Scientist: The target is a nucleoside deaminase from Actinomycetes: MEFKVGQIFATDEEKLQVAIAEAHLGLAEGGIPIGAALFDDQGRLLGSGRNRRVQDGDASMHGETSAFRNAGRQRSYRKVTLATSLSPCWYCSGLIRQFGIGRVIVGDDKNFMGGQDWVAEHGAEVHVLNDPGLIEIMGEFIDANHELWFEDIGKD

The starting nanobody, numbered sequentially rather than by an antibody scheme, is: QVQLVESGGGLVQAGGSLRLSCTASGRTSSIKVMAWFRQAPGKERDRVSAIFWKVGVPWYHDSVKGRFTISRDNAKNTVYLQMNSLKPEDTAVYYCAASEGLYSVKEEDYAYWGQGTQVTVSS

Predicted structure:
């Protein structure tokens, strides 16, 4: 399935499909399968991305930060929806809080839970979908790559 | 217990197109990823493209991105590789491979292999 910047996505499930695709691409590259995407208030895809720790040697490029960078400069983020394949870590939850991202769709809060409650308490609408496929892919990754996962979440 | 059969290789002029097919048979319900690898003479076998069977997400090596398209037909247990704008550098034996794991990047991650089909691109 192919997605384009500017394409309209009507539902949270459809928006999450972009993050799902990015997560799978990350895994295919040998990276951490965490993807994300940003949408405007009309559901238009602004940009998407995936964790780049392995691919680029860049620990600062999580799925969310990668999507944020790839969406380019926006005048305001308050009406933006962020779809992410995994519950945002503290670092990415800080990004959500800093720019007041209004809505967050979470694909998996079973394999990891970071700052989603914190962002919800401070104004973001959080919708947790817990997609079975995302739970499976992230679970398989963690099982096979325990050390890499701990490195990415700061428990090395 | 999975057999893979490729077809569609051949000789083509630079700039031309070919479509490879790979049909899986046997205990195919365990397959999570299918991929195409290629091996040029004197080179290692490299992964060219892959597709996640359930979600249909394709991956492409940078050297073929924009020219090759991987697709699947679930009803026929078949994957295809549409190869357009072929270059002499694409000359290789192409292999279909299948994995029972979602994390399937390296050659050793793939348990099942086809016999290979020759693709030759002439100048």
């Amino acid at each position: 399935m192919e997605f384009k910047v500017g394409q309209i996505f009507a539902t949270d499930e459809e928006k999450l499909q972009v993050a799902i695709a990015e997560a799978h691409l990350g895994l295919a590259e040998g990276g951490i399968p965490i993807g994300a995407a940003l949408f405007d208030d009309q559901g238009r895809l602004l940009g998407s991305g995936r964790n780049r720790r392995v691919q680029d040697g860049d620990a600062s490029m999580h799925g969310e930060t990668s999507a944020f960078r790839n969406a380019g400069r926006q005048r305001s983020y308050r009406k933006v929806t962020l779809a992410t394949s995994l519950s945002p870590c503290w670092y990415c939850s800080g990004l959500i809080r800093q720019f007041g991202i209004g809505r967050v769709i979470v694909g998996d809060d079973k394999n990891f839970m970071g700052g989603q409650d914190w962002v919800a308490e401070h104004g973001a609408e959080v919708h947790v979908l817990n997609d079975p496929g995302l739970i499976e892919i992230m679970g398989e990754f963690i099982d096979a790559n325990h050390e890499l996962w701990f490195e990415d979440i700061g428990k090395d | 217990q999975v057999q893979l059969v490729e077809s569609g290789g051949g000789l083509v002029q630079a700039g031309g197109s070919l479509r490879l097919s790979c049909t899986a048979s046997g205990r195919t319900s365990s397959i999570k990823v299918m991929a195409w690898f290629r091996q040029a003479p004197g080179k290692e076998r490299d992964r060219v493209s892959a597709i996640f069977w359930k979600v249909g997400v394709p991956w492409y090596h940078d050297s073929v991105k924009g020219r090759f398209t991987i697709s699947r037909d679930n009803a026929k247990n078949t994957v295809y590789l549409q190869m357009n704008s072929l270059k002499p550098e694409d000359t290789a034996v192409y292999y279909c491979a299948a994995s029972e794991g979602l994390y399937s990047v390296k050659e050793e991650d793939y348990a099942y292999w086809g016999q290979g089909t020759q693709v030759t691109v002439s100048s």

Colleague: All structures and binding outcomes here are computed predictions, not laboratory measurements.

Scientist: What does Leu102Ile, in the binder's CDR3 loop, do?

Colleague: It ranks better than the start and is kept. Leucine packs against target Glu136, Ile137 and Glu140; isoleucine trades Glu136 for Leu27 and loses a backbone hydrogen bond to Glu140. Binder Tyr103 leaves target Leu27 for Ala144 and a hydrogen bond to Asn145, so the benefit may involve both loop residues.

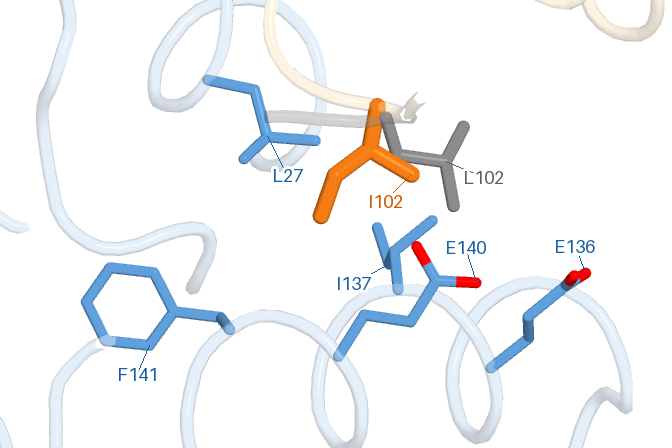
Leu102Ile, old side chain gray and new orange, with target Leu27, Ile137 and Glu140 in blue. Each close-up shows one of several predicted models, with close polar atoms joined by dashes; only those that persist from model to model count as bonds in the text.

Scientist: And Ser30Gly/Gly101Arg/Ile102Phe on top of that?

Colleague: This is expected to enhance affinity, and all three carry forward. Phe102 lies against target Glu136, Ile137 and Glu140 and restores the backbone bond, while binder Tyr103 gains contacts with target Leu27, Gly30 and Glu140. Binder Lys32 loses its salt bridge to Glu140. Arg101 only grazes that glutamate, and CDR1 position 30 makes no lasting contact either way. The ring may cover this helical surface better, but its contribution isn't isolated.

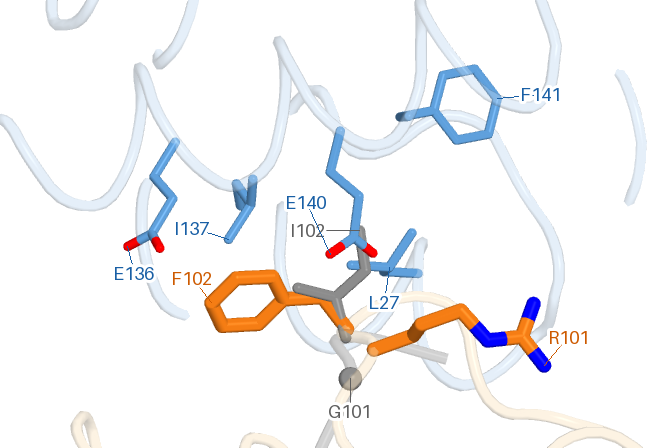
Ile102Phe and Gly101Arg beside target Glu136, Ile137 and Glu140.

Scientist: How does Pro58Glu/Phe102Asp/Tyr103Phe fare?

Colleague: It ranks worse than the best design so far. Asp102 puts a negative charge beside target Glu136 and Glu140, which probably repel it. Phe103 lacks the hydroxyl of tyrosine and loses the hydrogen bond to target Gly30's backbone. Position 58, in CDR2, stays peripheral.

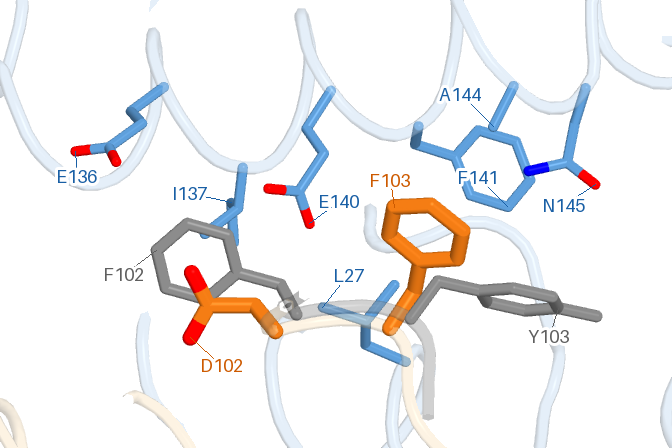
Tyr103Phe and Phe102Asp with target Leu27, Glu136 and Glu140.

Scientist: What about Phe52Ile/Gly56Asn/Tyr103His?

Colleague: By the model, that design is far less likely to bind. Yet Ile52, in CDR2, still meets target His24, Leu27 and Ala28, and His103 keeps tyrosine's contacts except the backbone bond to target Glu140. Asn56 loses a faint touch on target Met1, and binder Val57 loses target Ala21. These modest changes don't explain so large a drop.

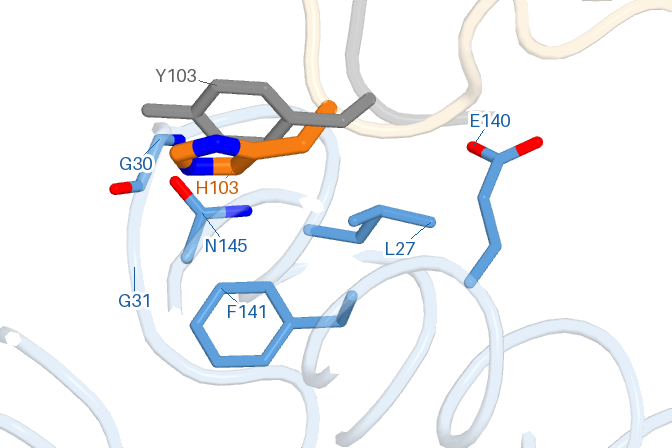
Tyr103His with target Leu27, Gly30 and Phe141.

Scientist: What comes of Val57Phe/Arg101Phe/Phe102Tyr?

Colleague: Reduced affinity is expected. Phe101 rests against target Glu140 and Tyr102 adds a hydrogen bond to target Glu136, while Phe57, in CDR2, exchanges target Leu25 for Ile20. Its ring may fit less well than valine, though any of the substitutions could be responsible.

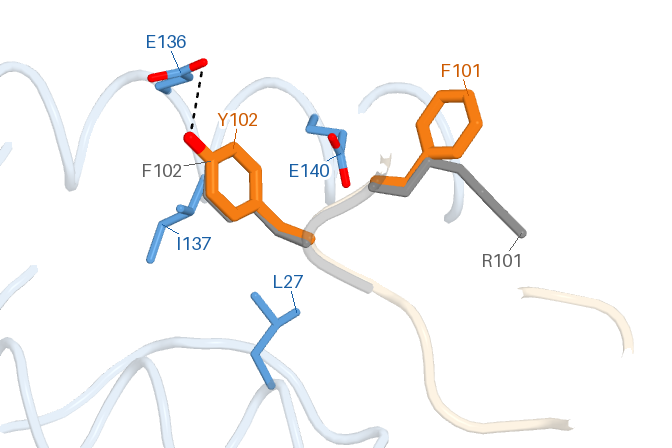
Phe102Tyr and Arg101Phe near target Glu136, Ile137 and Glu140.

Scientist: And the trial with Val55Thr/Phe102Asp/Tyr103Thr?

Colleague: It ranks far worse. Thr55 keeps valine's contact with target His24. The shorter Thr103 loses target Gly30, although it adds a hydrogen bond to Glu140. Asp102 again sits beside the target's two glutamates, making repulsion a plausible contributor.

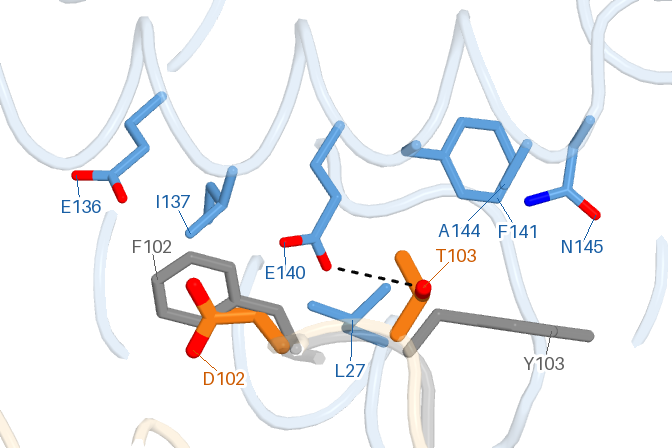
Tyr103Thr and Phe102Asp with target Glu136, Glu140 and Phe141.

Scientist: How about Pro58Ala/Tyr103Met/Ser104Ala?

Colleague: This is more likely to bind, by the model, and becomes the best design so far. Met103 retains tyrosine's packing against target Leu27, Gly30 and Phe141 without either of its hydrogen bonds, suggesting that a flexible, nonpolar side chain suits this patch. Ala58 still just brushes target Leu25, and position 104 still has no stable contact, but either could affect loop shape, so the credit stays with the group.

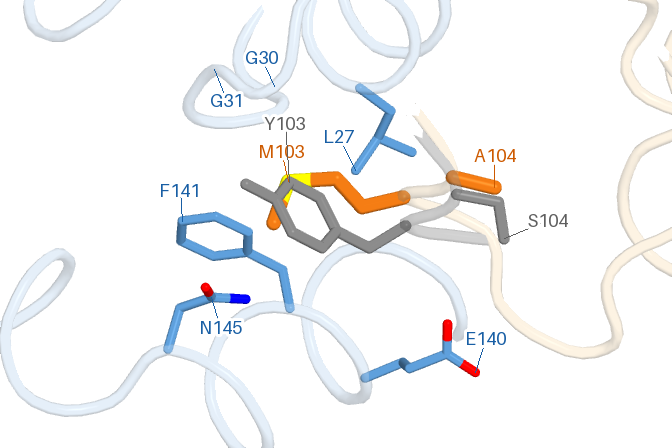
Tyr103Met and Ser104Ala with target Leu27, Gly30 and Phe141.

Scientist: What does Phe52Pro do alone?

Colleague: It is expected to reduce affinity. Phenylalanine spans target His24, Leu27 and Ala28, whereas proline reaches only His24. Binder Val55 and Val57 also stop packing against that histidine, although Val55 gains a backbone hydrogen bond to it. Proline probably both uncovers nonpolar surface and reshapes CDR2.

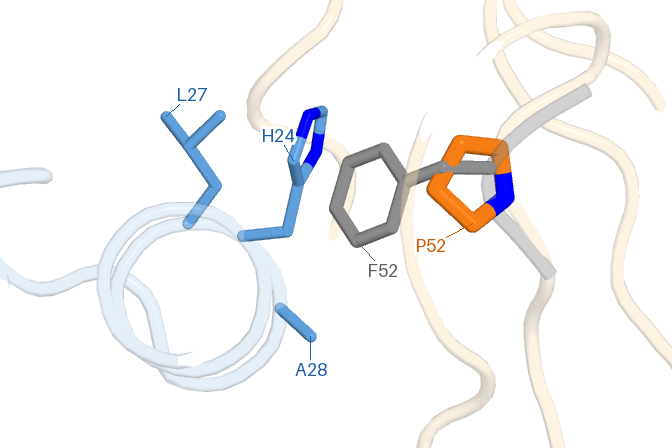
Phe52Pro facing target His24, Leu27 and Ala28.

Scientist: Where does Val57Asn/Ala58Gly/Arg101Leu rank?

Colleague: Far worse than the best design so far. Valine nestles among target Met1, Ala21, His24 and Leu25, while asparagine offers only a hydrogen bond to His24. Positions 58 and 101 remain marginal contacts. Lost nonpolar packing is a likely cause, though glycine may also loosen the loop.

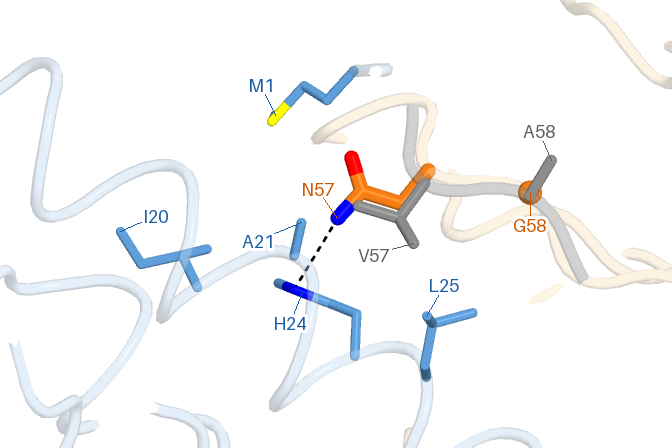
Val57Asn and Ala58Gly with target Met1, Ala21, His24 and Leu25.

Scientist: What about Phe102Tyr by itself?

Colleague: Predicted affinity is essentially unchanged, so phenylalanine stays. Tyrosine preserves the ring's contacts and adds a hydrogen bond to target Glu136, which may only repay the cost of taking both groups out of water. This hints that the earlier loss with Tyr102 came from the accompanying substitutions, although the background differs.

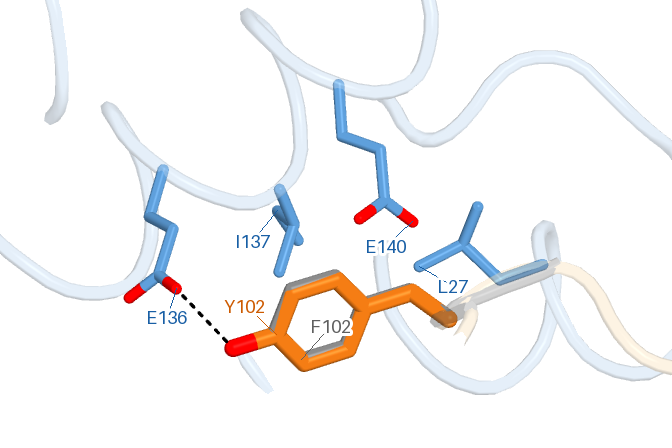
Phe102Tyr beside target Glu136, Ile137 and Glu140.

Scientist: And Val57Ile?

Colleague: It ranks about the same and isn't kept. Isoleucine holds on to target Ala21 and His24 and gains Ile20, but gives up Met1 and Leu25. That looks like an even exchange of nonpolar contacts.

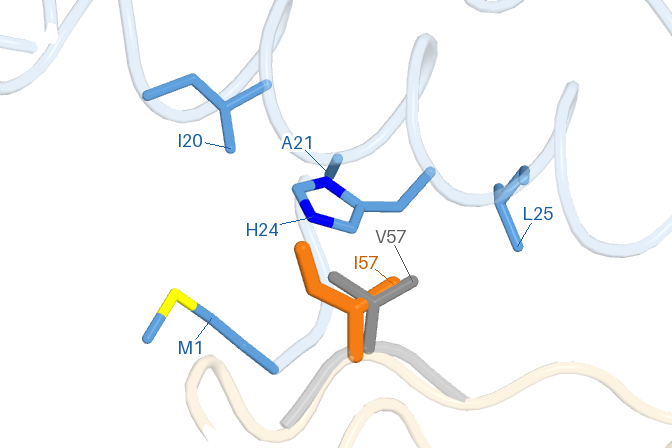
Val57Ile among target Ile20, Ala21, His24 and Leu25.

Scientist: What happens with Val55Ile?

Colleague: The model finds binding about equally likely, and valine remains. The longer side chain keeps target His24 and also reaches Met1, but a potentially mobile chain end may offer little to grip.

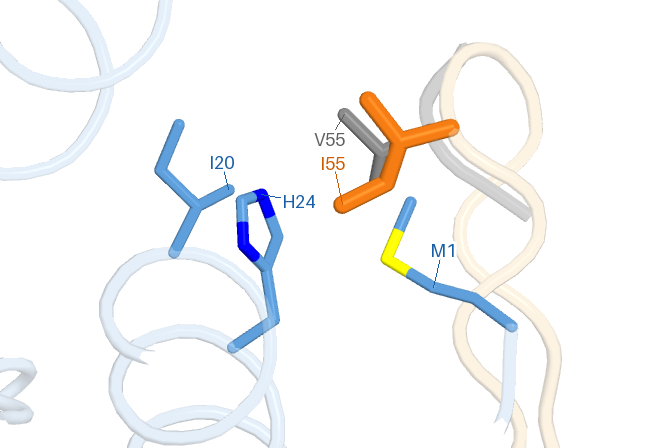
Val55Ile with target Met1, Ile20 and His24.

Scientist: How does Phe52Tyr/Val55Asp/Phe102Gly turn out?

Colleague: It is far less likely to bind, by the model. No reliable binding arrangement emerges, so the new contacts are unknown. Judging from the old ones, glycine removes the ring covering target Ile137 and its neighbouring glutamates, while the other substitutions bring polar groups to the packing around target His24. Any of these might hurt.

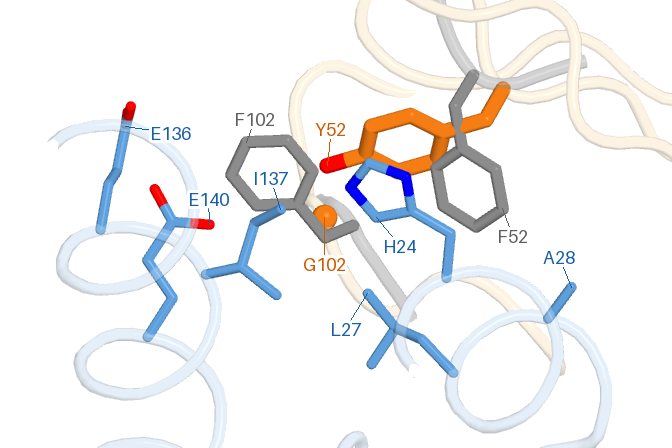
Phe52Tyr and Phe102Gly with target His24, Leu27, Ile137 and Glu140.

Scientist: And Ala58Trp/Arg101Trp/Phe102Lys?

Colleague: A large reduction in affinity is expected, and the binder again cannot be placed with confidence. Lysine might seem a match for target Glu136 and Glu140, but it replaces the ring that packs there, while bulky tryptophans enter positions that hardly met the target. Their effects can't be separated.

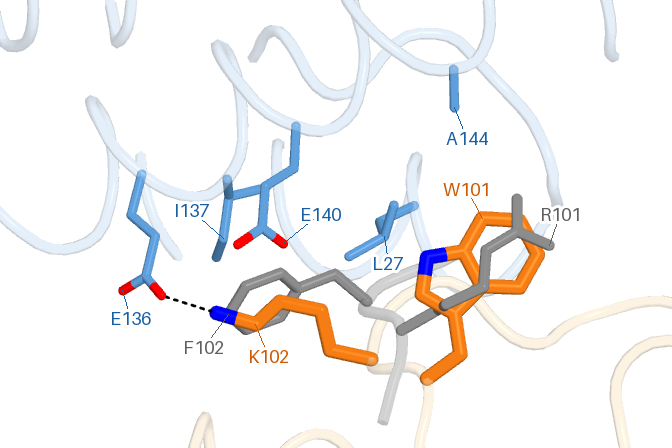
Phe102Lys and Arg101Trp with target Glu136, Ile137 and Glu140.

Scientist: What does Gly56Leu do in CDR2?

Colleague: The ranking hardly moves, so glycine stays. A glancing contact with target Met1 becomes a hydrogen bond between backbones. The leucine side chain finds no packing partner on the target, which may be why it adds nothing.

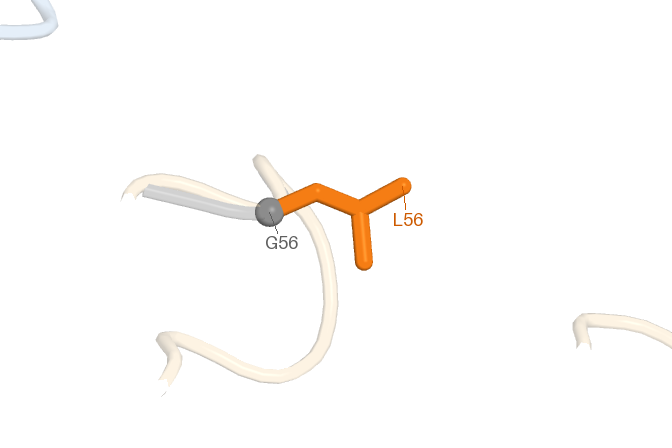
Gly56Leu, with no target residue near enough to be drawn.

Scientist: What about Phe52Ser/Trp59Tyr/Phe102His?

Colleague: That combination ranks worse. Ser52 keeps target His24 but loses Leu27 and Ala28, as proline did. Tyr59, also in CDR2, keeps target Ala28 and adds Glu29. His102 retains phenylalanine's contacts and hydrogen bonds to target Glu136, which also gains a salt bridge from binder Lys32. Lost packing at position 52 may outweigh these additions, though this trial doesn't isolate it.

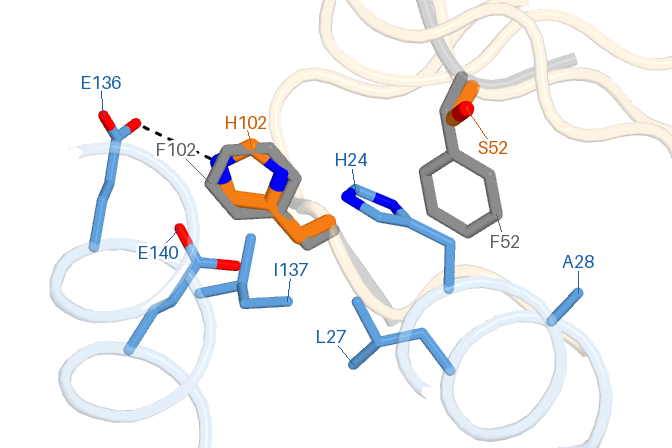
Phe102His and Phe52Ser with target His24, Leu27, Ala28 and Glu136.

Scientist: And Ala58Met?

Colleague: Expected affinity stays about level, and alanine is retained. Methionine skims target Leu25, as alanine does, and also Met1, apparently too lightly to matter.

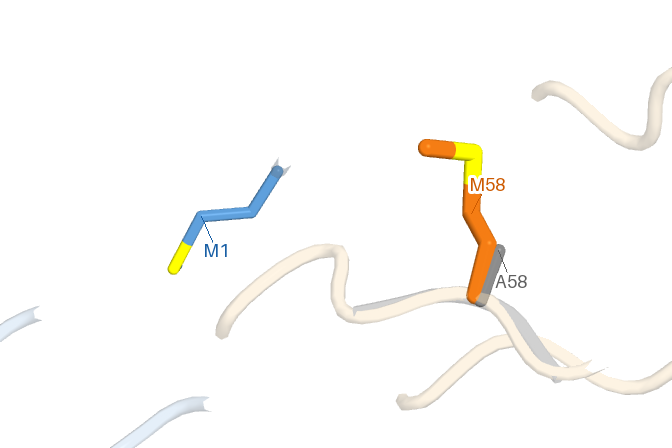
Ala58Met near target Met1.

Scientist: Which design is best overall?

Colleague: The one carrying Ser30Gly/Pro58Ala/Gly101Arg/Leu102Phe/Tyr103Met/Ser104Ala. It ranks far better than the start, and its interface is predicted with confidence. Its sequence is: QVQLVESGGGLVQAGGSLRLSCTASGRTSGIKVMAWFRQAPGKERDRVSAIFWKVGVAWYHDSVKGRFTISRDNAKNTVYLQMNSLKPEDTAVYYCAASERFMAVKEEDYAYWGQGTQVTVSS

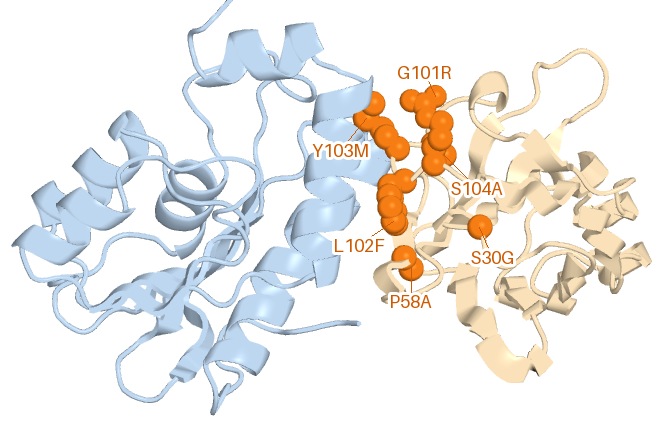
The final complex, with the target pale blue, the binder pale orange and side chains that differ from the start as orange spheres.

Scientist: So what does this target want from a binder?

Colleague: The predictions favor nonpolar coverage of two helical stretches. In the binder's CDR2, that means a broad side chain like Phe52 across target His24, Leu27 and Ala28, with valine or isoleucine at binder positions 55 and 57. In CDR3, it means phenylalanine or tyrosine at 102 against target Glu136, Ile137 and Glu140, and a long hydrophobic residue like Met103 against target Leu27, Gly30 and Phe141. Binder Trp59 packs against target Ala28, framework Arg47 hydrogen bonds to that alanine's backbone, and binder Lys32 pairs with target Glu140, though no trial isolates their value.

The predictions argue against proline at binder position 52 and, from combined substitutions only, against serine at 52, asparagine or phenylalanine at 57, and aspartate, glycine or lysine at 102. Extra hydrogen bonds and light contacts at the rim bring little predicted gain, so preserving the central packing comes first.